# Nanobody replacements against a Pseudomonas FimD/PapC domain

The target is a FimD/PapC C-terminal domain-containing protein from Pseudomonas: MRAEFNTRIGVRALVTLLQPDGNPVPFGSSVERADGKGGSIVGDDGQVYLAGLPPTGDLAVRWGAGTRQACRARYQLPTNSGKTVSYVNAECQ

The starting nanobody, numbered sequentially along its chain, is: QVKLQESGGGLVQPGGSLRLSCASSVPVSIFYILGWYRQAPGKQRELVAGISAKGKTHYADSVKGRFTISRDDAKNTVFLQMNSLTTEDTAVYYCNAWLFTEDSPNEYWGQGTQVTVSS

Here is the predicted structure of the unmutated complex.
Amino acid sequence: MRAEFNTRIGVRALVTLLQPDGNPVPFGSSVERADGKGGSIVGDDGQVYLAGLPPTGDLAVRWGAGTRQACRARYQLPTNSGKTVSYVNAECQ
Amino acid sequence: QVKLQESGGGLVQPGGSLRLSCASSVPVSIFYILGWYRQAPGKQRELVAGISAKGKTHYADSVKGRFTISRDDAKNTVFLQMNSLTTEDTAVYYCNAWLFTEDSPNEYWGQGTQVTVSS
Repeated sequence: MRAEFNTRIGVRALVTLLQPDGNPVPFGSSVERADGKGGSIVGDDGQVYLAGLPPTGDLAVRWGAGTRQACRARYQLPTNSGKTVSYVNAECQ
Repeated sequence: QVKLQESGGGLVQPGGSLRLSCASSVPVSIFYILGWYRQAPGKQRELVAGISAKGKTHYADSVKGRFTISRDDAKNTVFLQMNSLTTEDTAVYYCNAWLFTEDSPNEYWGQGTQVTVSS
């Protein structure tokens, strides 16, 4: 019998965020999960580390105050990797 | 418990230099990303410089060529060397670090140090 109360099991992922023009999202961009369950930061080459992820979800990404300094990405994790970290790409528009 | 403490701010004339330090209560080598941000009055906080775990550095266009971020793992300290300062560099400067634990990314901020560039 597993503990069901307030327990959440999610997947770790390194998500590569690319803008529509093919350029990576800028280093230092803030990333918020649309479900409100955490944030992160974009590192090198558009990569953001996230933990506790459901299999699909949306990310709100921002590197400035303007509408052109933000984007939204949807990710989809592989079903059964056997790894502790999944590597996925997501277009951020 | 992770603590970051900035120092080295102050008043400097245009064209001058300052070196900011960010002392960490834990080894700086464990952070995924370390960075310096600044916030001028009435403006949003902006990234000034960052350094990744791989040692790759990143700079805002407004400071590129004038500022250098570095880290010293033996001293548990991140530095921002600031040269050729102008009044536009006046702001509170914050040290920021991200640590990835097995369950979550965690963000840490220092309390900030004031830099004032004025003749």

All structures and binding effects here are computed from a modelled interface, not measured.

## The three binding loops

How do p.Ile33Tyr, p.Ser52Arg and p.Glu102Trp together affect the bound state? They greatly destabilise it in the model, leaving no reliable pose. Originally, binder Ile33 packs against target Phe27, Ile41 and Gly43, Ser52 hydrogen-bonds to target Asp44, and Glu102 makes a backbone hydrogen bond with target Arg12. Any of the larger replacements might crowd the interface.

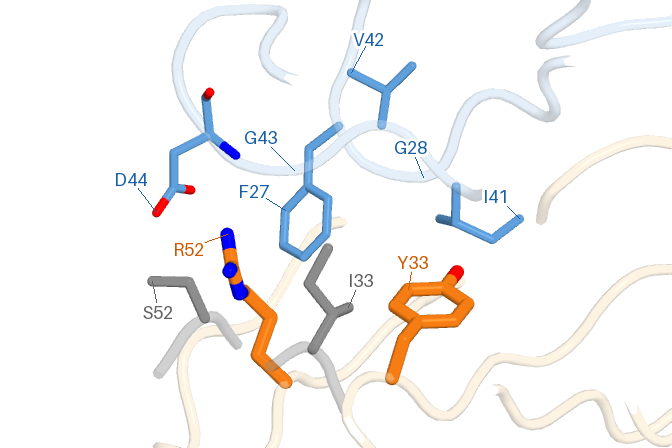
p.Ile33Tyr and p.Ser52Arg near target Phe27, Ile41 and Asp44, with old side chains gray, new ones orange and target residues blue. Each close-up shows one of several predicted models, with close polar atoms joined by dashes; the text goes by what most predictions agree on, which may be fewer bonds.

Are p.Lys56Arg, p.Phe100Leu and p.Glu102Ser good or bad news for binding? Neither, by prediction, so the start remains the reference. Binder Arg56 keeps lysine's salt bridge to target Asp45, and Leu100 keeps the packing on target Tyr49. Ser102 gives up the bond to target Arg12, which appears dispensable here.

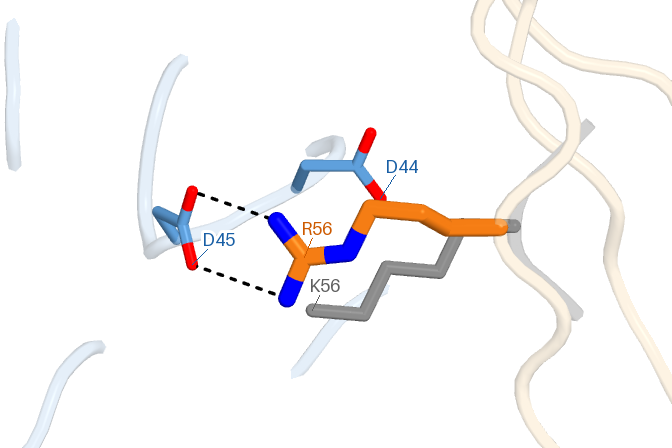
p.Lys56Arg beside target Asp44 and Asp45.

What outcome is expected from p.Lys56Gln? Binding is likely far below the reference, with no dependable pose. Binder Lys56 lies against target Asp44 and pairs with Asp45. Neutral glutamine cannot form that salt bridge, suggesting that this acidic patch needs a positive partner.

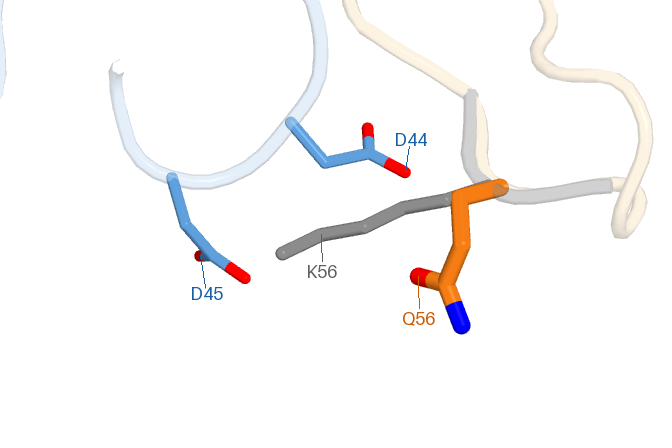
p.Lys56Gln laid onto the earlier pose, with target Asp44 and Asp45.

Would p.Ile33Phe, p.Gly50Arg and p.Asp103Pro gain or lose affinity? A large loss is predicted, and the pose is uncertain. Binder Ile33 already fits against the target, Gly50 grazes target Phe27, and Asp103 brushes target Arg12 and Ala51. Added bulk or proline's rigidity could be responsible.

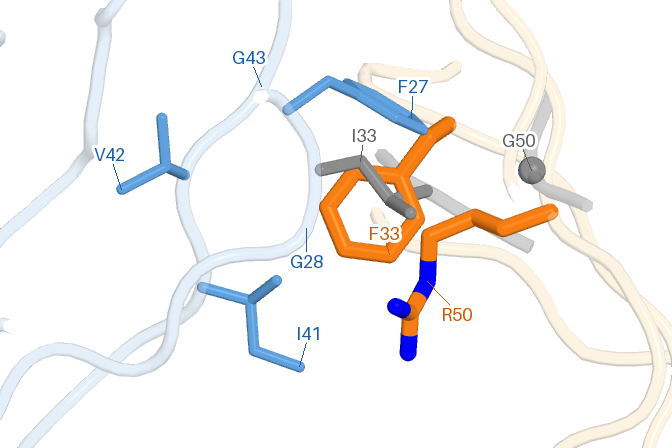
p.Ile33Phe and p.Gly50Arg near target Phe27, Gly28 and Ile41.

What does p.Tyr32Ile do to the bound state? The model finds it strongly destabilised and cannot place the binder with confidence. Binder Tyr32 only skims target Leu14, Ile41, Gly43 and Gln47, so the contacts hardly explain this. A broad aromatic ring may suit the site or support the loop.

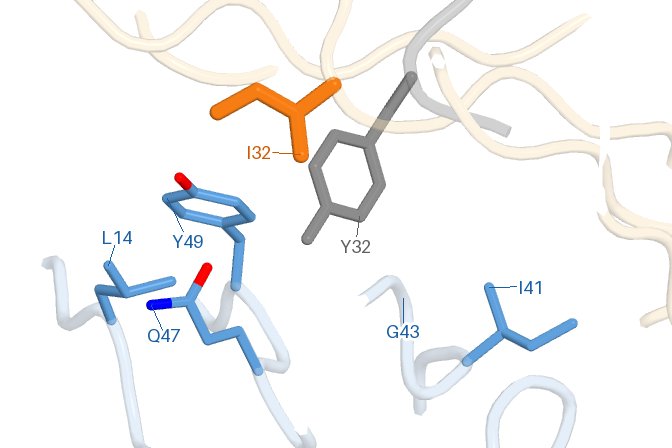
p.Tyr32Ile near target Leu14, Ile41, Gln47 and Tyr49.

## Binder positions 53 and 32

What is the news for binding with p.Ala53Asp? Good: predicted binding rises, and this design becomes the reference. Binder Ala53 has no lasting target contact, while Asp53 sits near the similarly negative target Asp44. That would ordinarily repel, so the contacts do not explain the gain.

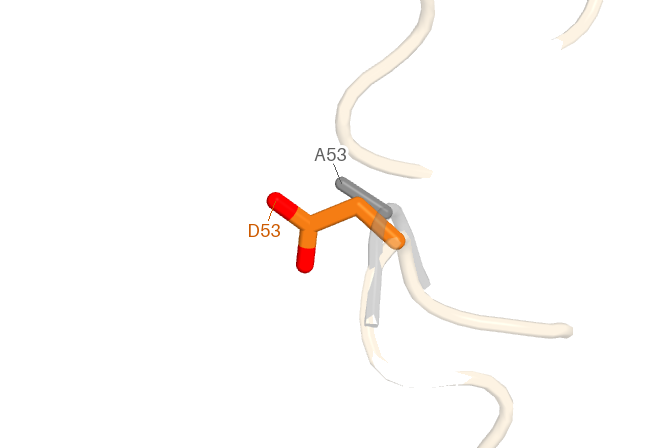
p.Ala53Asp, with no target residue close enough to be drawn.

How should p.Tyr32Trp compare with the reference? Binding is likely comparable, and the replacement is not kept. Binder Tyr32 brushes target Gly43 and Gln47, whereas tryptophan rests on target Tyr49. Its tolerance fits a preference for an aromatic ring here.

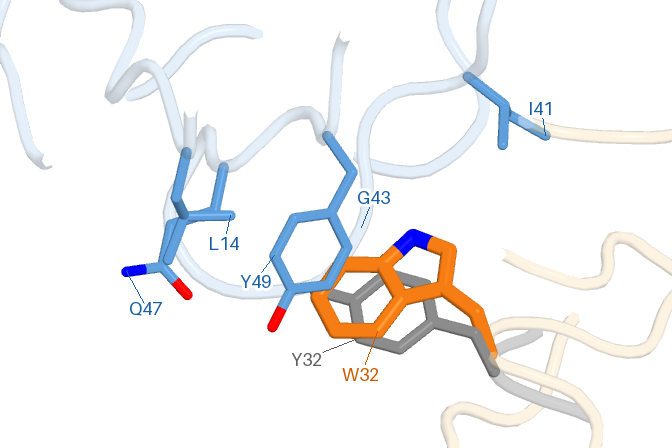
p.Tyr32Trp near target Gly43, Gln47 and Tyr49.

## The CDR2 and CDR3 loops

Is affinity likely to rise or fall with p.Ser52Gln, p.Lys56Arg and p.Trp98Tyr? It is predicted to fall steeply, and the pose shifts. Binder Gln52 presses on target Phe27 and Gly43 and bonds to Asp44's backbone, while Arg56's salt bridge moves from target Asp45 to Asp44. Binder Tyr98 retains tryptophan's packing on target Ser40 and Ile41. Arginine was tolerated earlier, making the other replacements likelier causes.

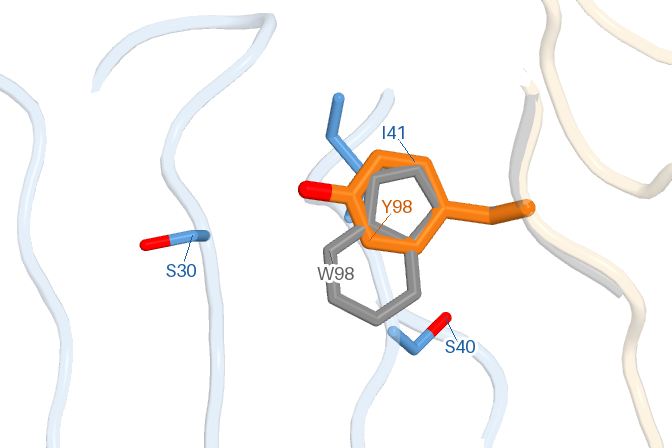
p.Trp98Tyr with target Ser30, Ser40 and Ile41, the old binder laid onto the new pose.

How would you describe the bound state with p.Gly50Met? It is much less stable in the model. Where binder Gly50 just reaches target Phe27, methionine packs against Phe27, Gly28 and Ile41. The binder shifts, losing its Lys56 salt bridge to target Asp45 and its His58 hydrogen bond to target Asp44. The side chain probably acts as a wedge.

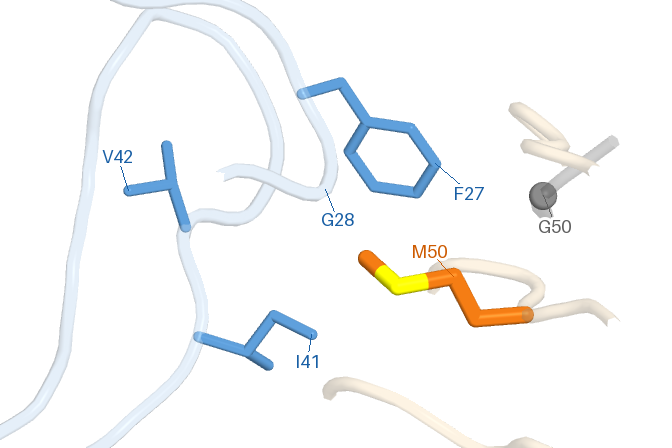
p.Gly50Met near target Phe27, Gly28 and Ile41.

Do p.Lys54Asp, p.Phe100Trp and p.Asp103Tyr help or hurt? Predicted binding suffers. Binder Trp100 reaches further than phenylalanine, touching target Arg12, Tyr49 and Val85 and bonding to Leu50's backbone. However, binder Tyr103 trades a salt bridge with target Arg8 for packing on Ile9, and Asp54 puts negative charge near target Asp44. These charge changes may outweigh the added packing.

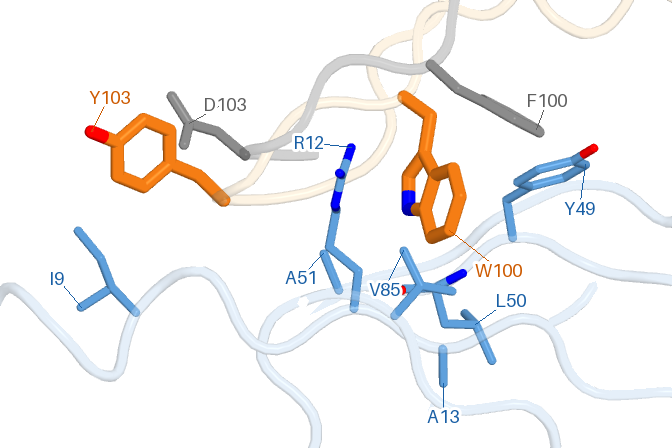
p.Phe100Trp and p.Asp103Tyr near target Ile9, Arg12, Tyr49 and Leu50.

What is expected of p.Ser104Thr? It likely matches the reference, which stays. Binder Ser104 grazes target Ala51 and threonine makes no persistent contact, so little seems at stake.

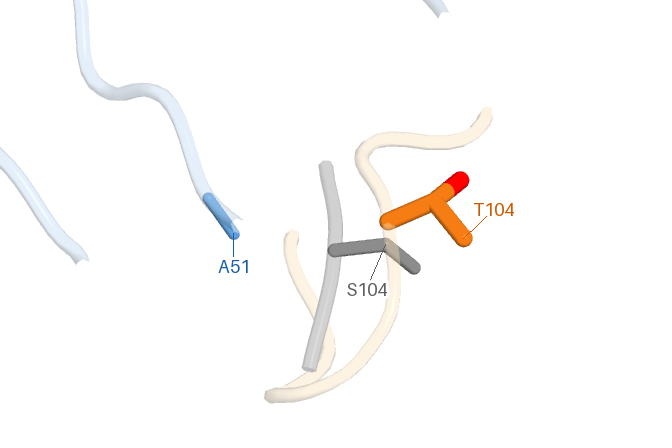
p.Ser104Thr near target Ala51.

Which way does affinity go with p.Ile51Met, p.Ser52Leu and p.Glu102Val? Sharply down, by prediction. Binder position 51 still skims target Phe27, but Leu52 replaces serine's hydrogen bond to target Asp44 with packing, and Val102 largely lets go of target Arg12. Binder Lys56 switches from target Asp45 to Asp44. Disturbing this polar network plausibly contributes.

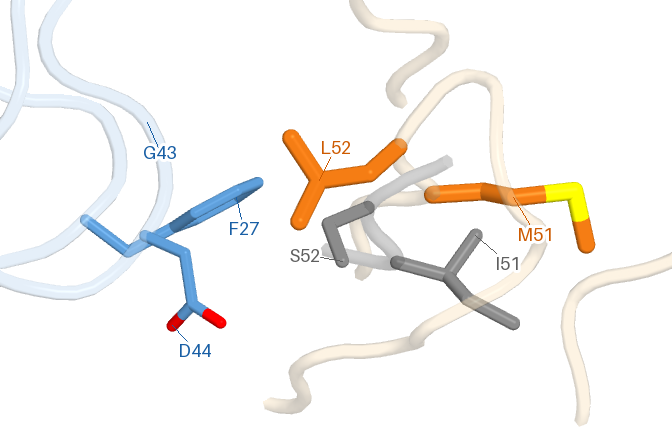
p.Ser52Leu and p.Ile51Met near target Phe27, Gly43 and Asp44.

How does the bound state respond to p.Gly50Pro, p.Phe100Leu and p.Ser104Pro? It is destabilised in the model. Binder Pro50 meets target Gly28 and Ile41, Leu100 keeps target Tyr49 but loses Ile41, and Pro104 touches target Arg12. The pose moves, breaking binder Ser52's bond to target Asp44 and Lys56's bridge to target Asp45. Filling position 50 is again a suspect.

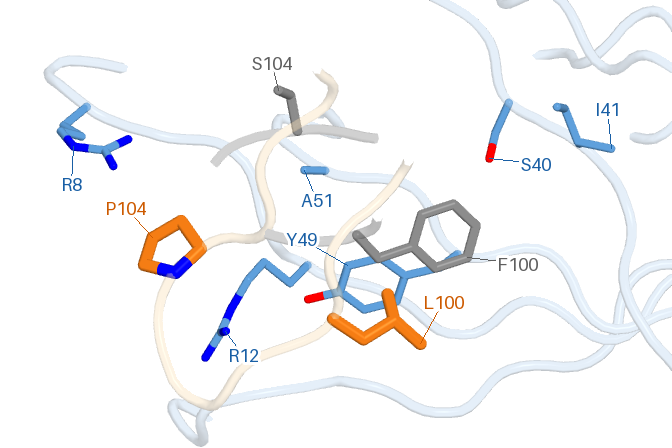
p.Phe100Leu and p.Ser104Pro near target Arg12, Ile41 and Tyr49.

## CDR1 and its partner loops

What news do p.Tyr32Trp, p.Ile33Val, p.Lys56Arg and p.Phe100Val bring? Good news: modelled binding rises, and all four enter the reference. Binder Trp32 now packs against target Leu14, Gly43, Gln47, Val48 and Tyr49 and hydrogen-bonds to Ile41's backbone. Binder Val33 keeps target Phe27 and Ile41, Val100 keeps Tyr49, and Arg56 keeps the Asp45 bridge. Tryptophan alone was neutral, so the smaller valines may give it room to settle.

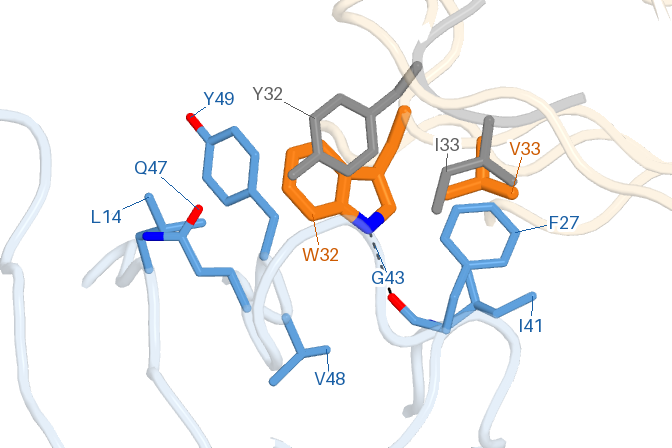
p.Tyr32Trp and p.Ile33Val among target Leu14, Phe27, Ile41 and Tyr49.

Where would p.Ile30Thr, p.Gly50Ala and p.Glu102Val stand against the reference? Binding is likely severely impaired. Binder position 30 still has no regular contact, Ala50 presses on target Phe27, and Val102 swaps a salt bridge with target Arg12 for a backbone hydrogen bond. The pose shifts, costing binder Trp32 and His58 their hydrogen bonds and Arg56 its bridge. Even a methyl at 50 may be too much, though it is not tested alone.

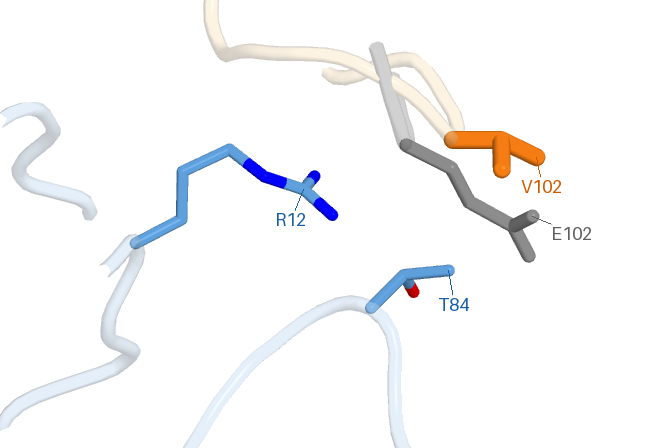
p.Glu102Val with target Arg12 and Thr84, the old binder laid onto the new pose.

Should p.Ile51Val, p.Ser52Ile and p.Glu102Tyr raise or lower affinity? A loss is predicted. Binder Val51 still grazes target Phe27, Ile52 cannot keep serine's bond to target Asp44, and Tyr102 lies on target Arg12, Ala51 and Gly52 without a salt bridge. Packing seems a poor substitute for these polar links.

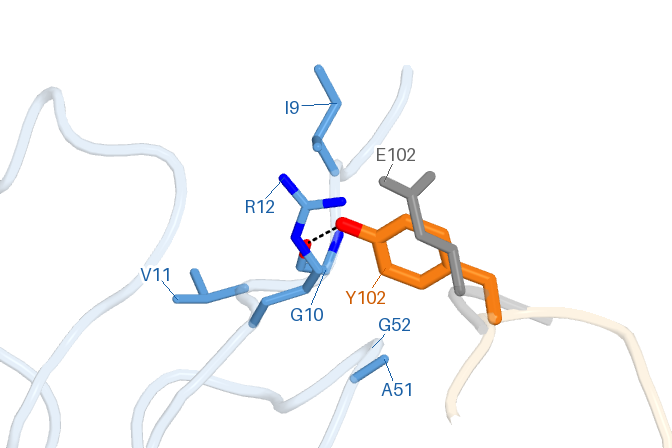
p.Glu102Tyr with target Arg12, Ala51 and Gly52, the old binder laid onto the new pose.

What is the impact of p.Val33Leu on the bound state? It is greatly destabilised in the model. Binder Leu33 adds target Gly43 to valine's contacts with Phe27 and Ile41, but neighbouring Trp32 loses its bond to target Ile41's backbone. Leucine's shape probably disturbs the seating of that ring.

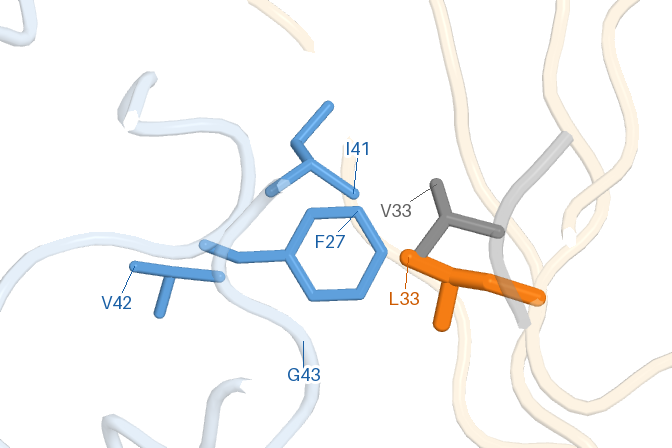
p.Val33Leu near target Phe27, Ile41 and Gly43.

Are p.Thr57Pro, p.Ser104Ala and p.Pro105Val welcome or unwelcome for binding? Welcome: predicted binding improves, and all three are kept. Binder Val105 packs against target Ser40, Leu50 and Ala51, where proline had no stable contact in the reference. Binder Pro57, like threonine, stays off the target, Ala104 only brushes target Ala51, and Glu102 stops packing on target Arg12. The valine's nonpolar contacts are a plausible but unisolated cause.

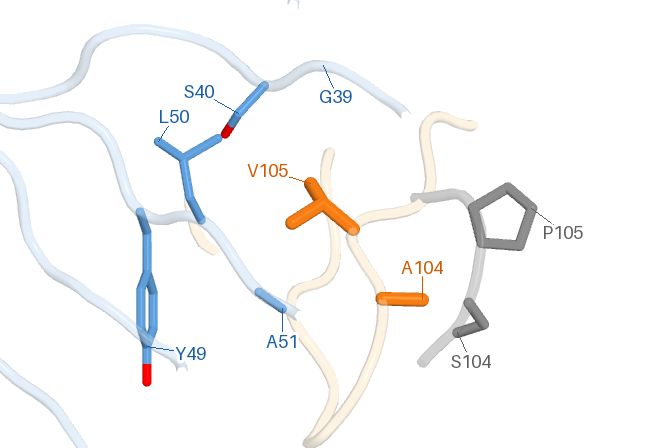
p.Pro105Val and p.Ser104Ala with target Ser40, Leu50 and Ala51, the old binder laid onto the new pose.

## The interface as a whole

This last design is the best overall, with a confidently modelled interface and predicted binding far better than the start: QVKLQESGGGLVQPGGSLRLSCASSVPVSIFWVLGWYRQAPGKQRELVAGISDKGRPHYADSVKGRFTISRDDAKNTVFLQMNSLTTEDTAVYYCNAWLVTEDAVNEYWGQGTQVTVSS

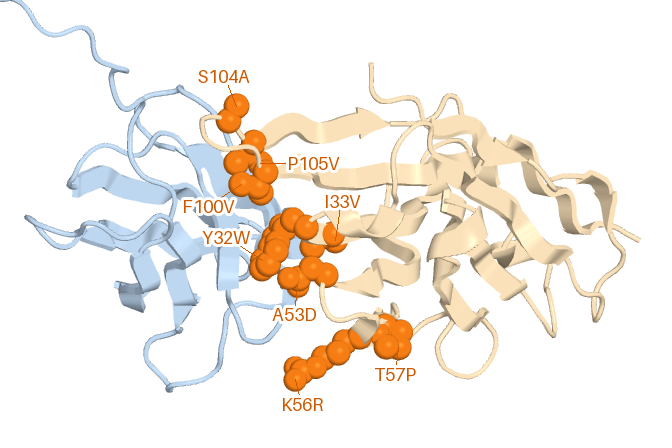
The final complex, target pale blue and binder pale orange, with side chains that differ from the start as orange spheres.

The predictions favor a large aromatic at binder position 32, with compact valines at 33 and 100, covering target Phe27, Ile41 and Tyr49. Binder Trp98 packs along target Gly39 to Ile41, and Val105 adds nonpolar contact around target Leu50. Target Asp44 and Asp45 call for hydrogen bonds from binder Ser52 and His58 and a positive side chain at 56. Binder Asp53 helps for unexplained reasons.

They disfavor isoleucine at binder position 32, leucine beside Trp32 at 33, and loss of the charge at 56. Every design that replaces binder Gly50 or enlarges Ser52 also fares worse, though mostly in combinations. Extra packing is best avoided where it displaces the hydrogen bonds and salt bridge that appear to hold the pose.